# Substitutions in a minibinder against a RelE/StbE family toxin

The target is an addiction module toxin of the RelE/StbE family from endosymbiont GvMRE of Glomus versiforme.

Target sequence: MYKVEWKDEALEGLAEIGLAGKKIKDRVETHLVKNPTGLGKPLKGDNFKGLWKYRCFDKYRVIYQVLKTRLIITVVEAGLRKDIYRKLGRKF

Starting binder: MSLRELLSGASPENRREFWRALRRYRRQAARDRRRGEPYSKAGYDAYDEFADAASAAASSRETFARIIRRVDNQ

This is the structural model for those sequences.
């Protein structure tokens, strides 16, 4: 079973979307942890190596890293789909 | 800077897939607007396929960001 670490930016993203943010956090901590590489999909391209995406309730995305050796999921962004892709681009 | 210029560093295969996915997304978005459903499941699926193609084609994360901003602003 994976443990979940949440970056501040990801928690802020969940807070921005209200009650849905709590449902997303619960889903990540109860479902994604069981099979993060089967339930998520890696981002394509060398520039996003090591990042995964998880579609939650269609319009939300969770972007995370998986450390298989320590069984850790680190969530780096979460929120509405369009905001997530824009935030990923802006940080770089 | 145009989308064509932003993709100049991409392989021919990645450029073809980018334009195919963008066209599919734009068609679906237009369909959704005509139906009054701007956030349909099919629309979200098409955007994800476009974003995948964009991430594969972009030469850097900065180029990816510019592509996303350009498409989102239309």
């Amino acid at each position: 079973m994976y443990k979940v670490e949440w970056k501040d930016e990801a928690l802020e993203g969940l807070a921005e979307i209200g009650l849905a943010g709590k449902k997303i956090k619960d889903r990540v901590e109860t479902h994604l942890v069981k099979n993060p590489t089967g339930l998520g999909k890696p981002l394509k391209g060398d520039n996003f190596k090591g990042l995964w995406k998880y579609r939650c309730f269609d319009k939300y995305r969770v972007i995370y890293q998986v450390l298989k050796t320590r069984l850790i999921i680190t969530v780096v962004e979460a929120g509405l789909r369009k905001d997530i892709y824009r935030k990923l681009g802006r940080k770089f | 800077m145009s989308l064509r210029e932003l993709l100049s560093g991409a392989s021919p295969e990645n450029r073809r897939e980018f334009w195919r996915a963008l066209r599919r997304y734009r068609r679906q978005a237009a369909r959704d607007r005509r139906r009054g459903e701007p956030y349909s499941k099919a629309g979200y699926d098409a955007y994800d396929e476009f974003a995948d193609a964009a991430s594969a084609a972009a030469s850097s994360r900065e180029t990816f960001a510019r592509i996303i901003r350009r498409v989102d602003n239309q």

All structures and binding outcomes described here were computed, and none was measured.

## Helix 3 of the binder

The first variant combined K41R and S55D, and was predicted to bind worse than its parent, the starting design. Binder Lys41 had only grazed target Asp58, while binder Ser55 had hydrogen-bonded to the backbone of target Lys44 and packed on target Phe48. The variant could not be placed reliably. A charged aspartate may suit that aromatic neighbor poorly, but neither substitution was tested alone.

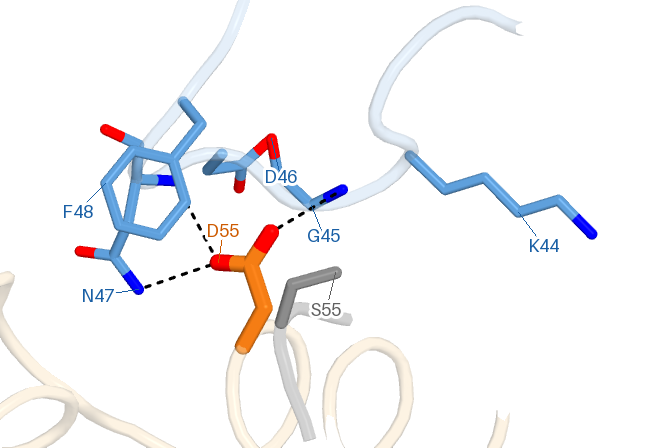
S55D near target Lys44, Asn47 and Phe48, with the old side chain gray, the new one orange and target residues blue. In every panel, a dashed line is a polar contact in that particular model; only those that persist from model to model count as bonds in the text.

A51T was predicted to be very harmful. Binder Ala51 had rested against target Tyr85, and with threonine there the model found no convincing complex. A branched side chain may have been hard to accommodate in this parent, though no contacts were available to confirm that.

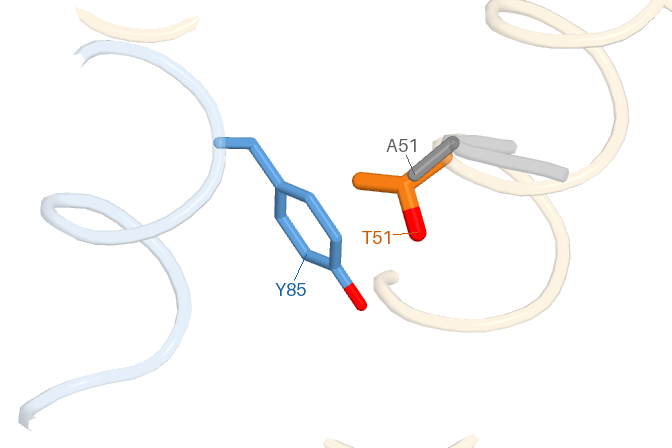
A51T beside target Tyr85.

Y44S ranked about level with the parent. Binder Tyr44 had packed on target Lys59 and Arg81, whereas the small serine hydrogen-bonded to the backbone of target Asp58. Binder Tyr39, in a loop, took up packing on Lys59, and binder Ser59 lost its backbone hydrogen bond to target Asn47. Gains and losses apparently canceled, so the parent was kept.

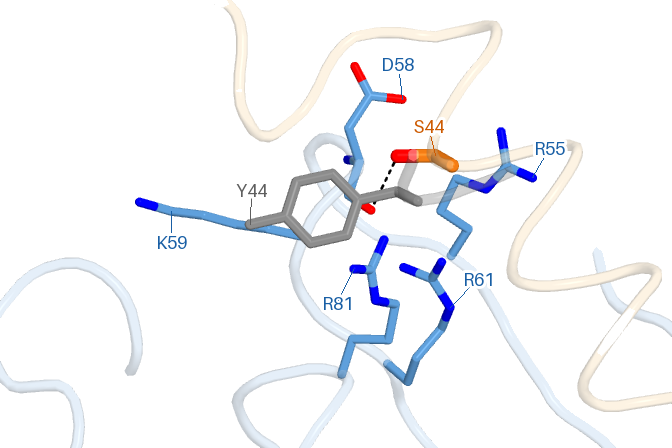
Y44S among target Arg55, Asp58, Lys59, Arg61 and Arg81.

Together, K41Y and Y44Q were predicted to be harmless but no help. Binder Tyr41, like the lysine before it, hardly reached the target. Binder Gln44 traded the tyrosine's contacts for packing on target Arg55 and Asp58 and hydrogen bonds to target Arg61 and Arg81, while binder Tyr39 again met target Lys59. New hydrogen bonds did not guarantee a gain, and neither substitution was retained.

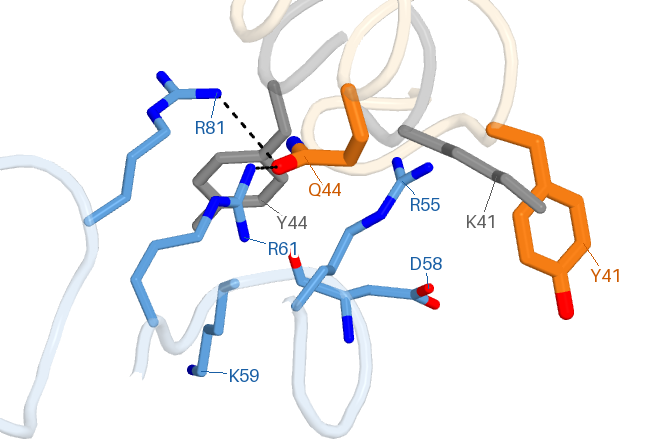
Y44Q and K41Y, with target Arg55, Asp58, Lys59, Arg61 and Arg81.

## Helix 4, the preceding loop and the acidic side chains of helix 3

F64M, in helix 4, was predicted to strengthen binding. Binder Phe64 had packed on target Phe48, and methionine reached both Phe48 and target Tyr85. Its flexible, nonpolar chain may fit between these rings more easily than a rigid phenyl group. Binder Tyr47 and Asp48 lost their contacts with Tyr85, and binder Ala65 no longer touched target Gly89, yet the balance was favorable. This variant became the parent.

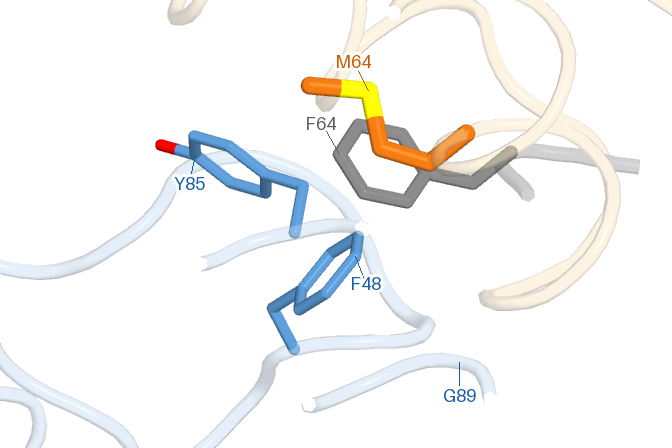
F64M with target Phe48, Tyr85 and Gly89.

The pair D45E and D48W ranked far lower than the new parent. Binder Asp45 had formed a salt bridge with target Arg55, and binder Asp48 had bridged to target Arg55 and Arg61. No trustworthy bound arrangement emerged. Glutamate keeps the charge on a longer arm, whereas tryptophan replaces it with a bulky ring, making D48W the likelier culprit, although the pair could not establish this.

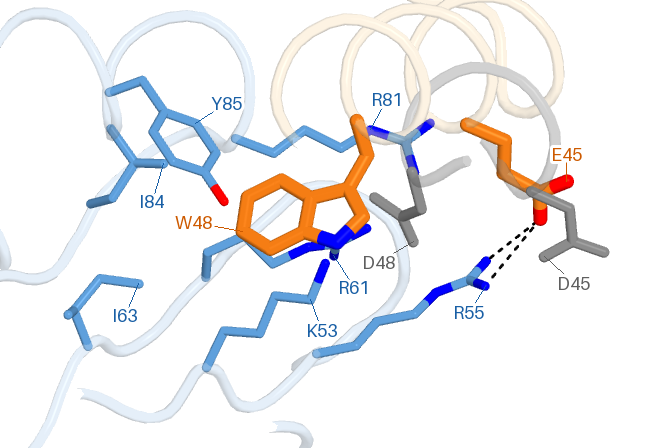
D48W and D45E near target Lys53, Arg55, Arg61 and Tyr85.

With R61F, the design was predicted to bind much worse. Binder Arg61, in helix 4, had hydrogen-bonded to the backbone of target Asn47 and packed on Asn47 and target Phe48. The variant's placement was uncertain. Phenylalanine offers a packing surface, but it cannot donate that hydrogen bond and may be too rigid to follow the arginine's path.

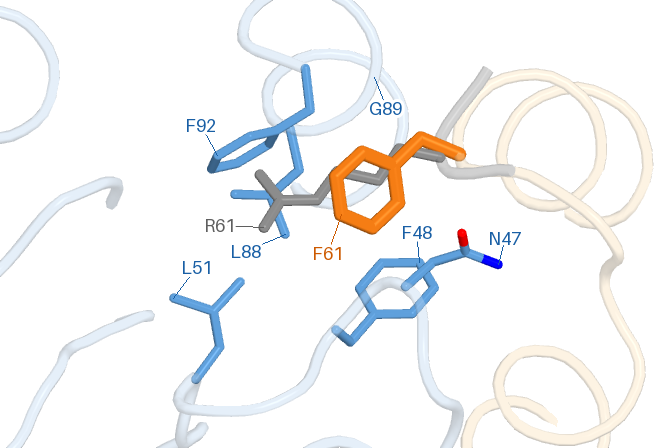
R61F near target Asn47, Phe48, Leu88 and Phe92.

D48S was far inferior by the score. It removed the binder carboxylate that had paired with target Arg55 and Arg61, and the model no longer settled on a binding mode. Since serine is small, crowding was an unlikely cause, and the missing negative charge was the simpler explanation.

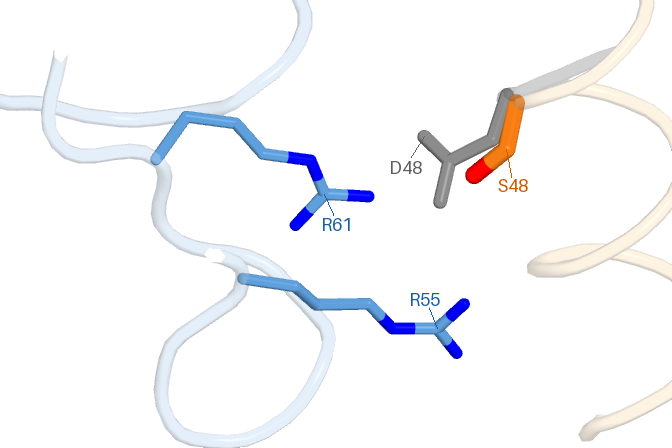
D48S, laid onto the earlier design's pose, with target Arg55 and Arg61.

A58M, in the loop between helices 3 and 4, was predicted to weaken binding severely. Binder Ala58 had hydrogen-bonded to target Asn47 through its backbone, and the variant yielded no dependable complex. Methionine has the same backbone atoms, so the contacts did not explain the result. The larger side chain might have disturbed the loop's shape.

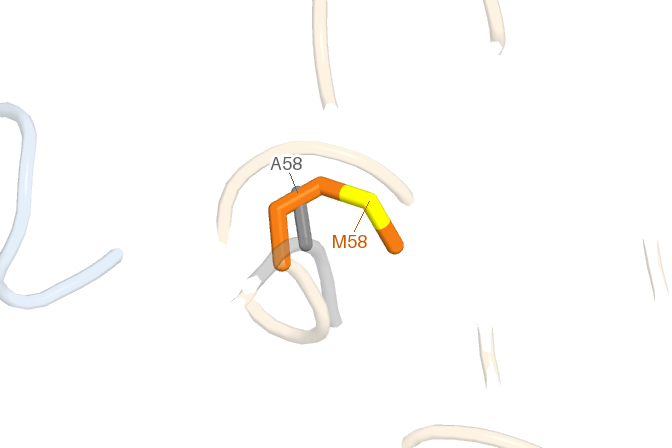
A58M, with no target residue close enough to be drawn.

D48Q also ranked far below the parent, again without a credible pose. Glutamine can form hydrogen bonds, but it cannot reproduce the salt bridges from binder Asp48 to target Arg55 and Arg61. Small, medium and bulky neutral residues had now all appeared in much poorer variants, suggesting that this basic patch needs a negative charge. The parent still carried only F64M.

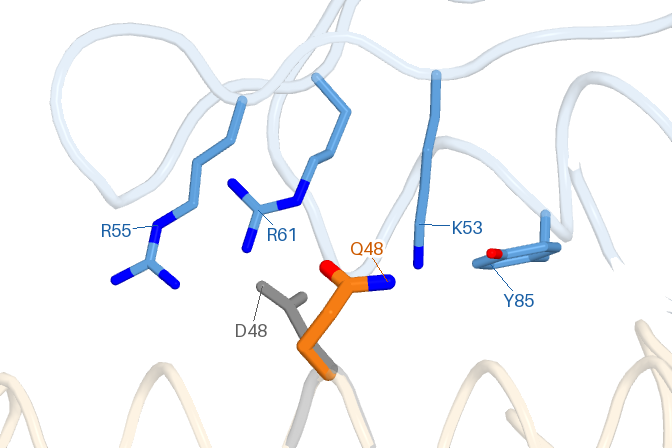
D48Q, laid onto the earlier design's pose, with target Lys53, Arg55, Arg61 and Tyr85.

## The surface around target Arg81

Y44S, now made alongside Met64, was predicted to bind much better. In this parent, binder Tyr44 had packed on target Asp58, Lys59 and Arg81. Serine hydrogen-bonded to target Arg55 and Arg61 and to the backbone of Asp58, and it packed on Arg55 and Asp58. Binder Tyr39 gained packing on Lys59 and Arg81, and binder Tyr47 gained a hydrogen bond to the Arg81 backbone.

Removing the large ring probably let these neighbors settle closer while the serine hydroxyl engaged the arginines. The same substitution had made no difference alongside Phe64, so its value depended on the background. The variant with Ser44 and Met64 became the parent.

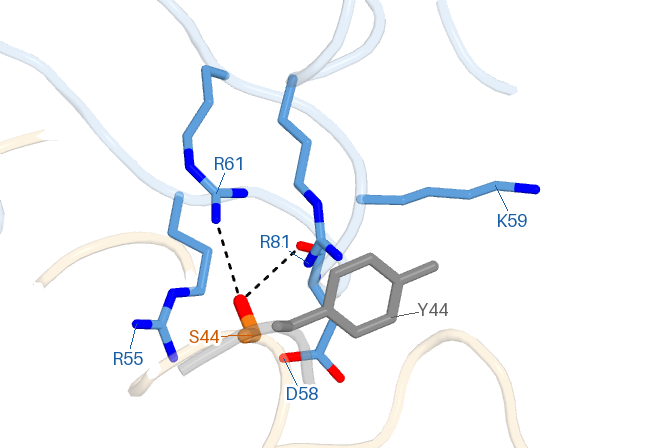
Y44S in the Met64 background, with target Arg55, Asp58, Lys59, Arg61 and Arg81.

Y47F was predicted to leave binding essentially unchanged. Binder Phe47 still packed on target Arg81 but, lacking a hydroxyl, lost the hydrogen bond to its backbone. That bond therefore seemed dispensable while the ring remained. The parent kept its tyrosine.

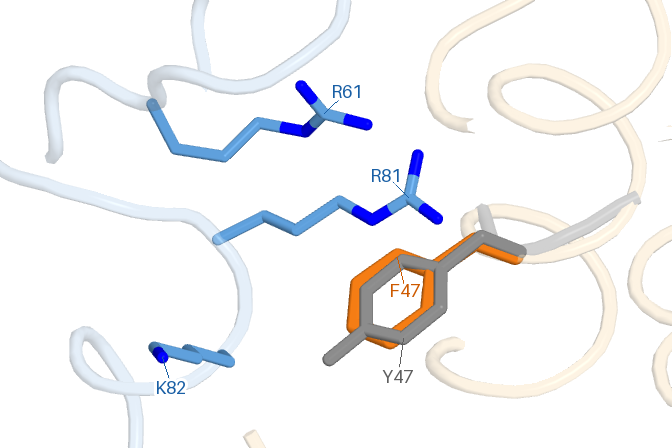
Y47F with target Arg61, Arg81 and Lys82.

Y47E was predicted to be strongly harmful. Binder Glu47 packed on target Arg81 and formed a salt bridge with it, but the tyrosine's bond to the backbone disappeared, as did the hydrogen bonds from binder Ser44 to target Arg55 and Arg61. A complementary charge apparently could not replace a broad ring lying against the arginine.

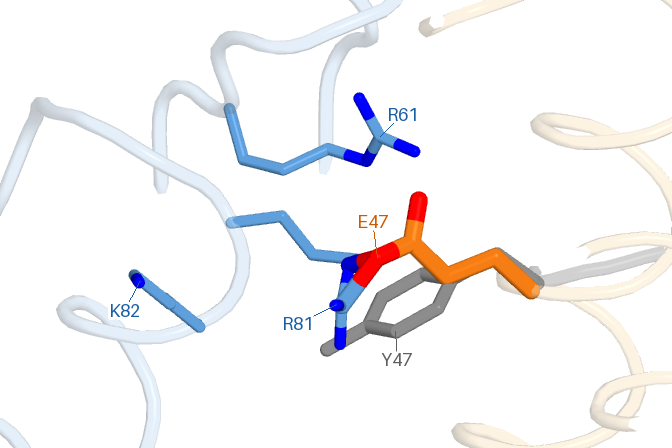
Y47E with target Arg61, Arg81 and Lys82.

Y47N likewise ranked much lower. Binder Asn47 still touched target Arg81 but made no hydrogen bond to its backbone. Phenylalanine had lost that bond without penalty, so the missing aromatic surface, which can interact favorably with arginine's flat, charged end, was the more plausible cause.

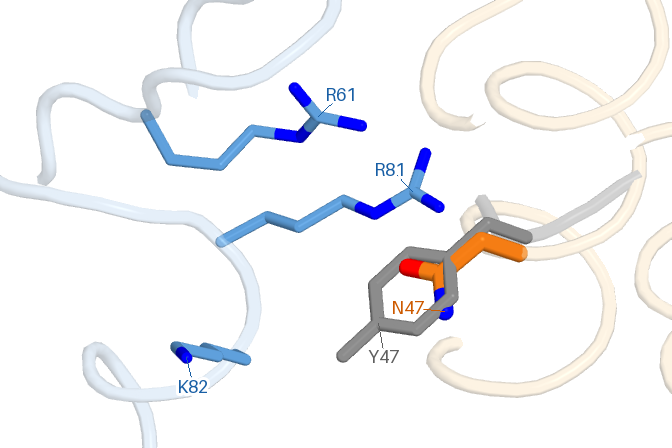
Y47N with target Arg61, Arg81 and Lys82.

## The target's hydrophobic patch and the interface rim

R61I was predicted to weaken binding. Binder Ile61 kept the arginine's packing on target Asn47 and Phe48 and added target Leu88, Gly89 and Phe92, but lost the hydrogen bond to the Asn47 backbone. Wider nonpolar contact did not appear to compensate. As with R61F, the result suggested that the arginine's polar end mattered.

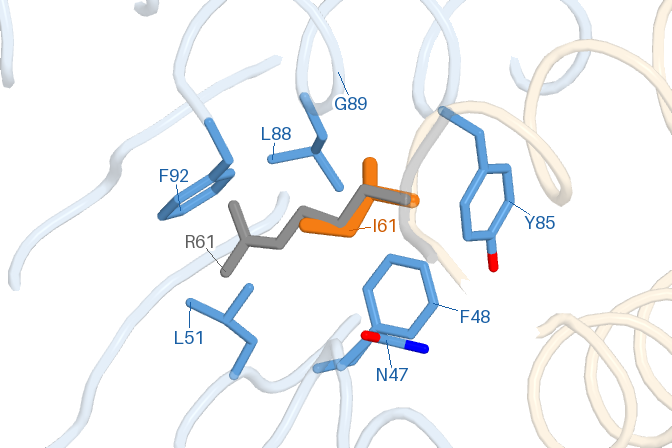
R61I among target Asn47, Phe48, Leu88, Gly89 and Phe92.

A variant carrying Y39R and M64Y was far inferior by the score. Binder Tyr39 had packed on target Lys59 and Arg81, whereas Arg39 brought a positive charge close to target Arg81 and Lys82. Binder Tyr64 touched target Phe48 and Gly89 but lost the methionine's contact with target Tyr85.

Binder Tyr47 and Asp48 regained contact with Tyr85, but Tyr47 lost its bond to the Arg81 backbone. Binder Ser44 gained a hydrogen bond to Arg81 while losing its bond to target Arg55 and its packing on target Asp58. Charge repulsion and the return of a rigid ring at position 64 could each have contributed, and the parent stayed as it was.

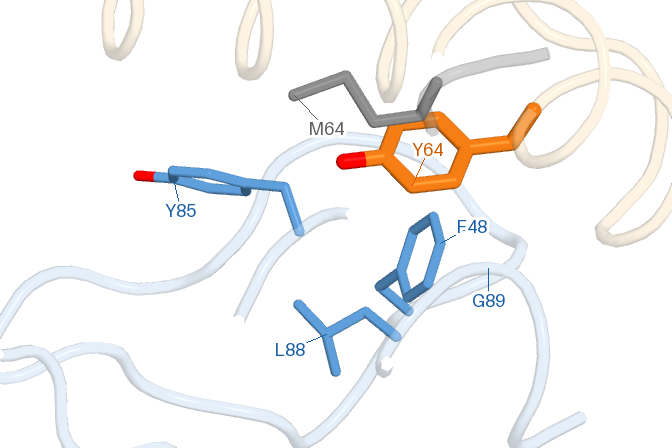
M64Y with target Phe48, Tyr85, Leu88 and Gly89.

K41R combined with A51T was predicted to bind better. Binder Lys41 had sat near the like charge of target Arg55, whereas Arg41 only brushed Arg55 and target Asp58. Binder Thr51 packed on target Tyr85, as alanine had. Reduced repulsion or fuller packing might have helped, but the contacts changed too little to say. Both substitutions had appeared in poorer variants of the starting design, so the background containing Ser44 and Met64 may have mattered. Both were kept.

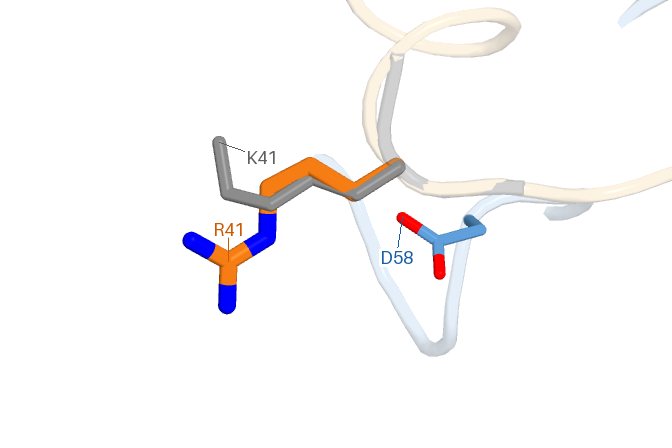
K41R beside target Asp58.

## The whole interface

The best design carried K41R, Y44S, A51T and F64M. It ranked far higher than the starting design, and its interface was modelled with confidence.

Final binder: MSLRELLSGASPENRREFWRALRRYRRQAARDRRRGEPYSRAGSDAYDEFTDAASAAASSRETMARIIRRVDNQ

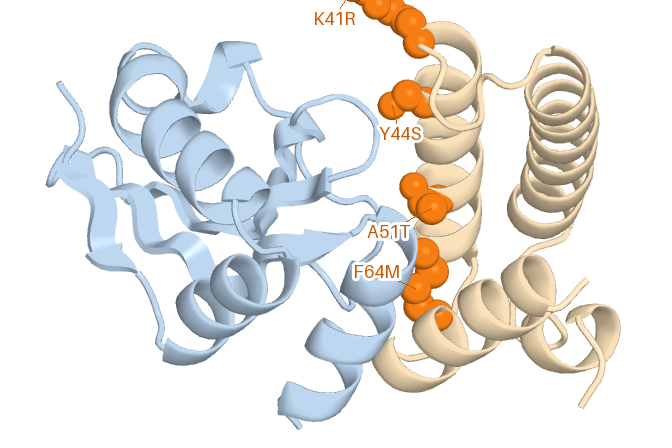
The final complex, with the target pale blue, the binder pale orange and side chains that differ from the start as orange spheres.

Against target Lys53, Arg55 and Arg61, the predictions favored acidic side chains. Binder Asp48 had the clearest support, with Asp45 and Asp52 supplying further salt bridges that were not tested individually. Nearby, they favored a small hydroxyl at binder position 44, given methionine at 64. Target Arg81 was best met by an aromatic ring at binder position 47, either tyrosine or phenylalanine, with binder Tyr39 alongside.

At target Phe48 and Tyr85, the predictions favored flexible, nonpolar Met64, accompanied by binder Ile68 and a compact residue at 51, where threonine was acceptable only in the later background. Along the target loop from Lys44 to Asn47, they favored retaining the hydrogen bonds from binder Ser55, Arg61 and the backbone of Ala58 and Ser59.

The changes to avoid, by these predictions, were neutralizing binder Asp48, replacing the ring at 47 with a smaller polar residue, making 61 hydrophobic and putting methionine at 58. Arginine at 39, tyrosine at 64 and aspartate at 55 were also suspect, though each was seen only in combination with another substitution.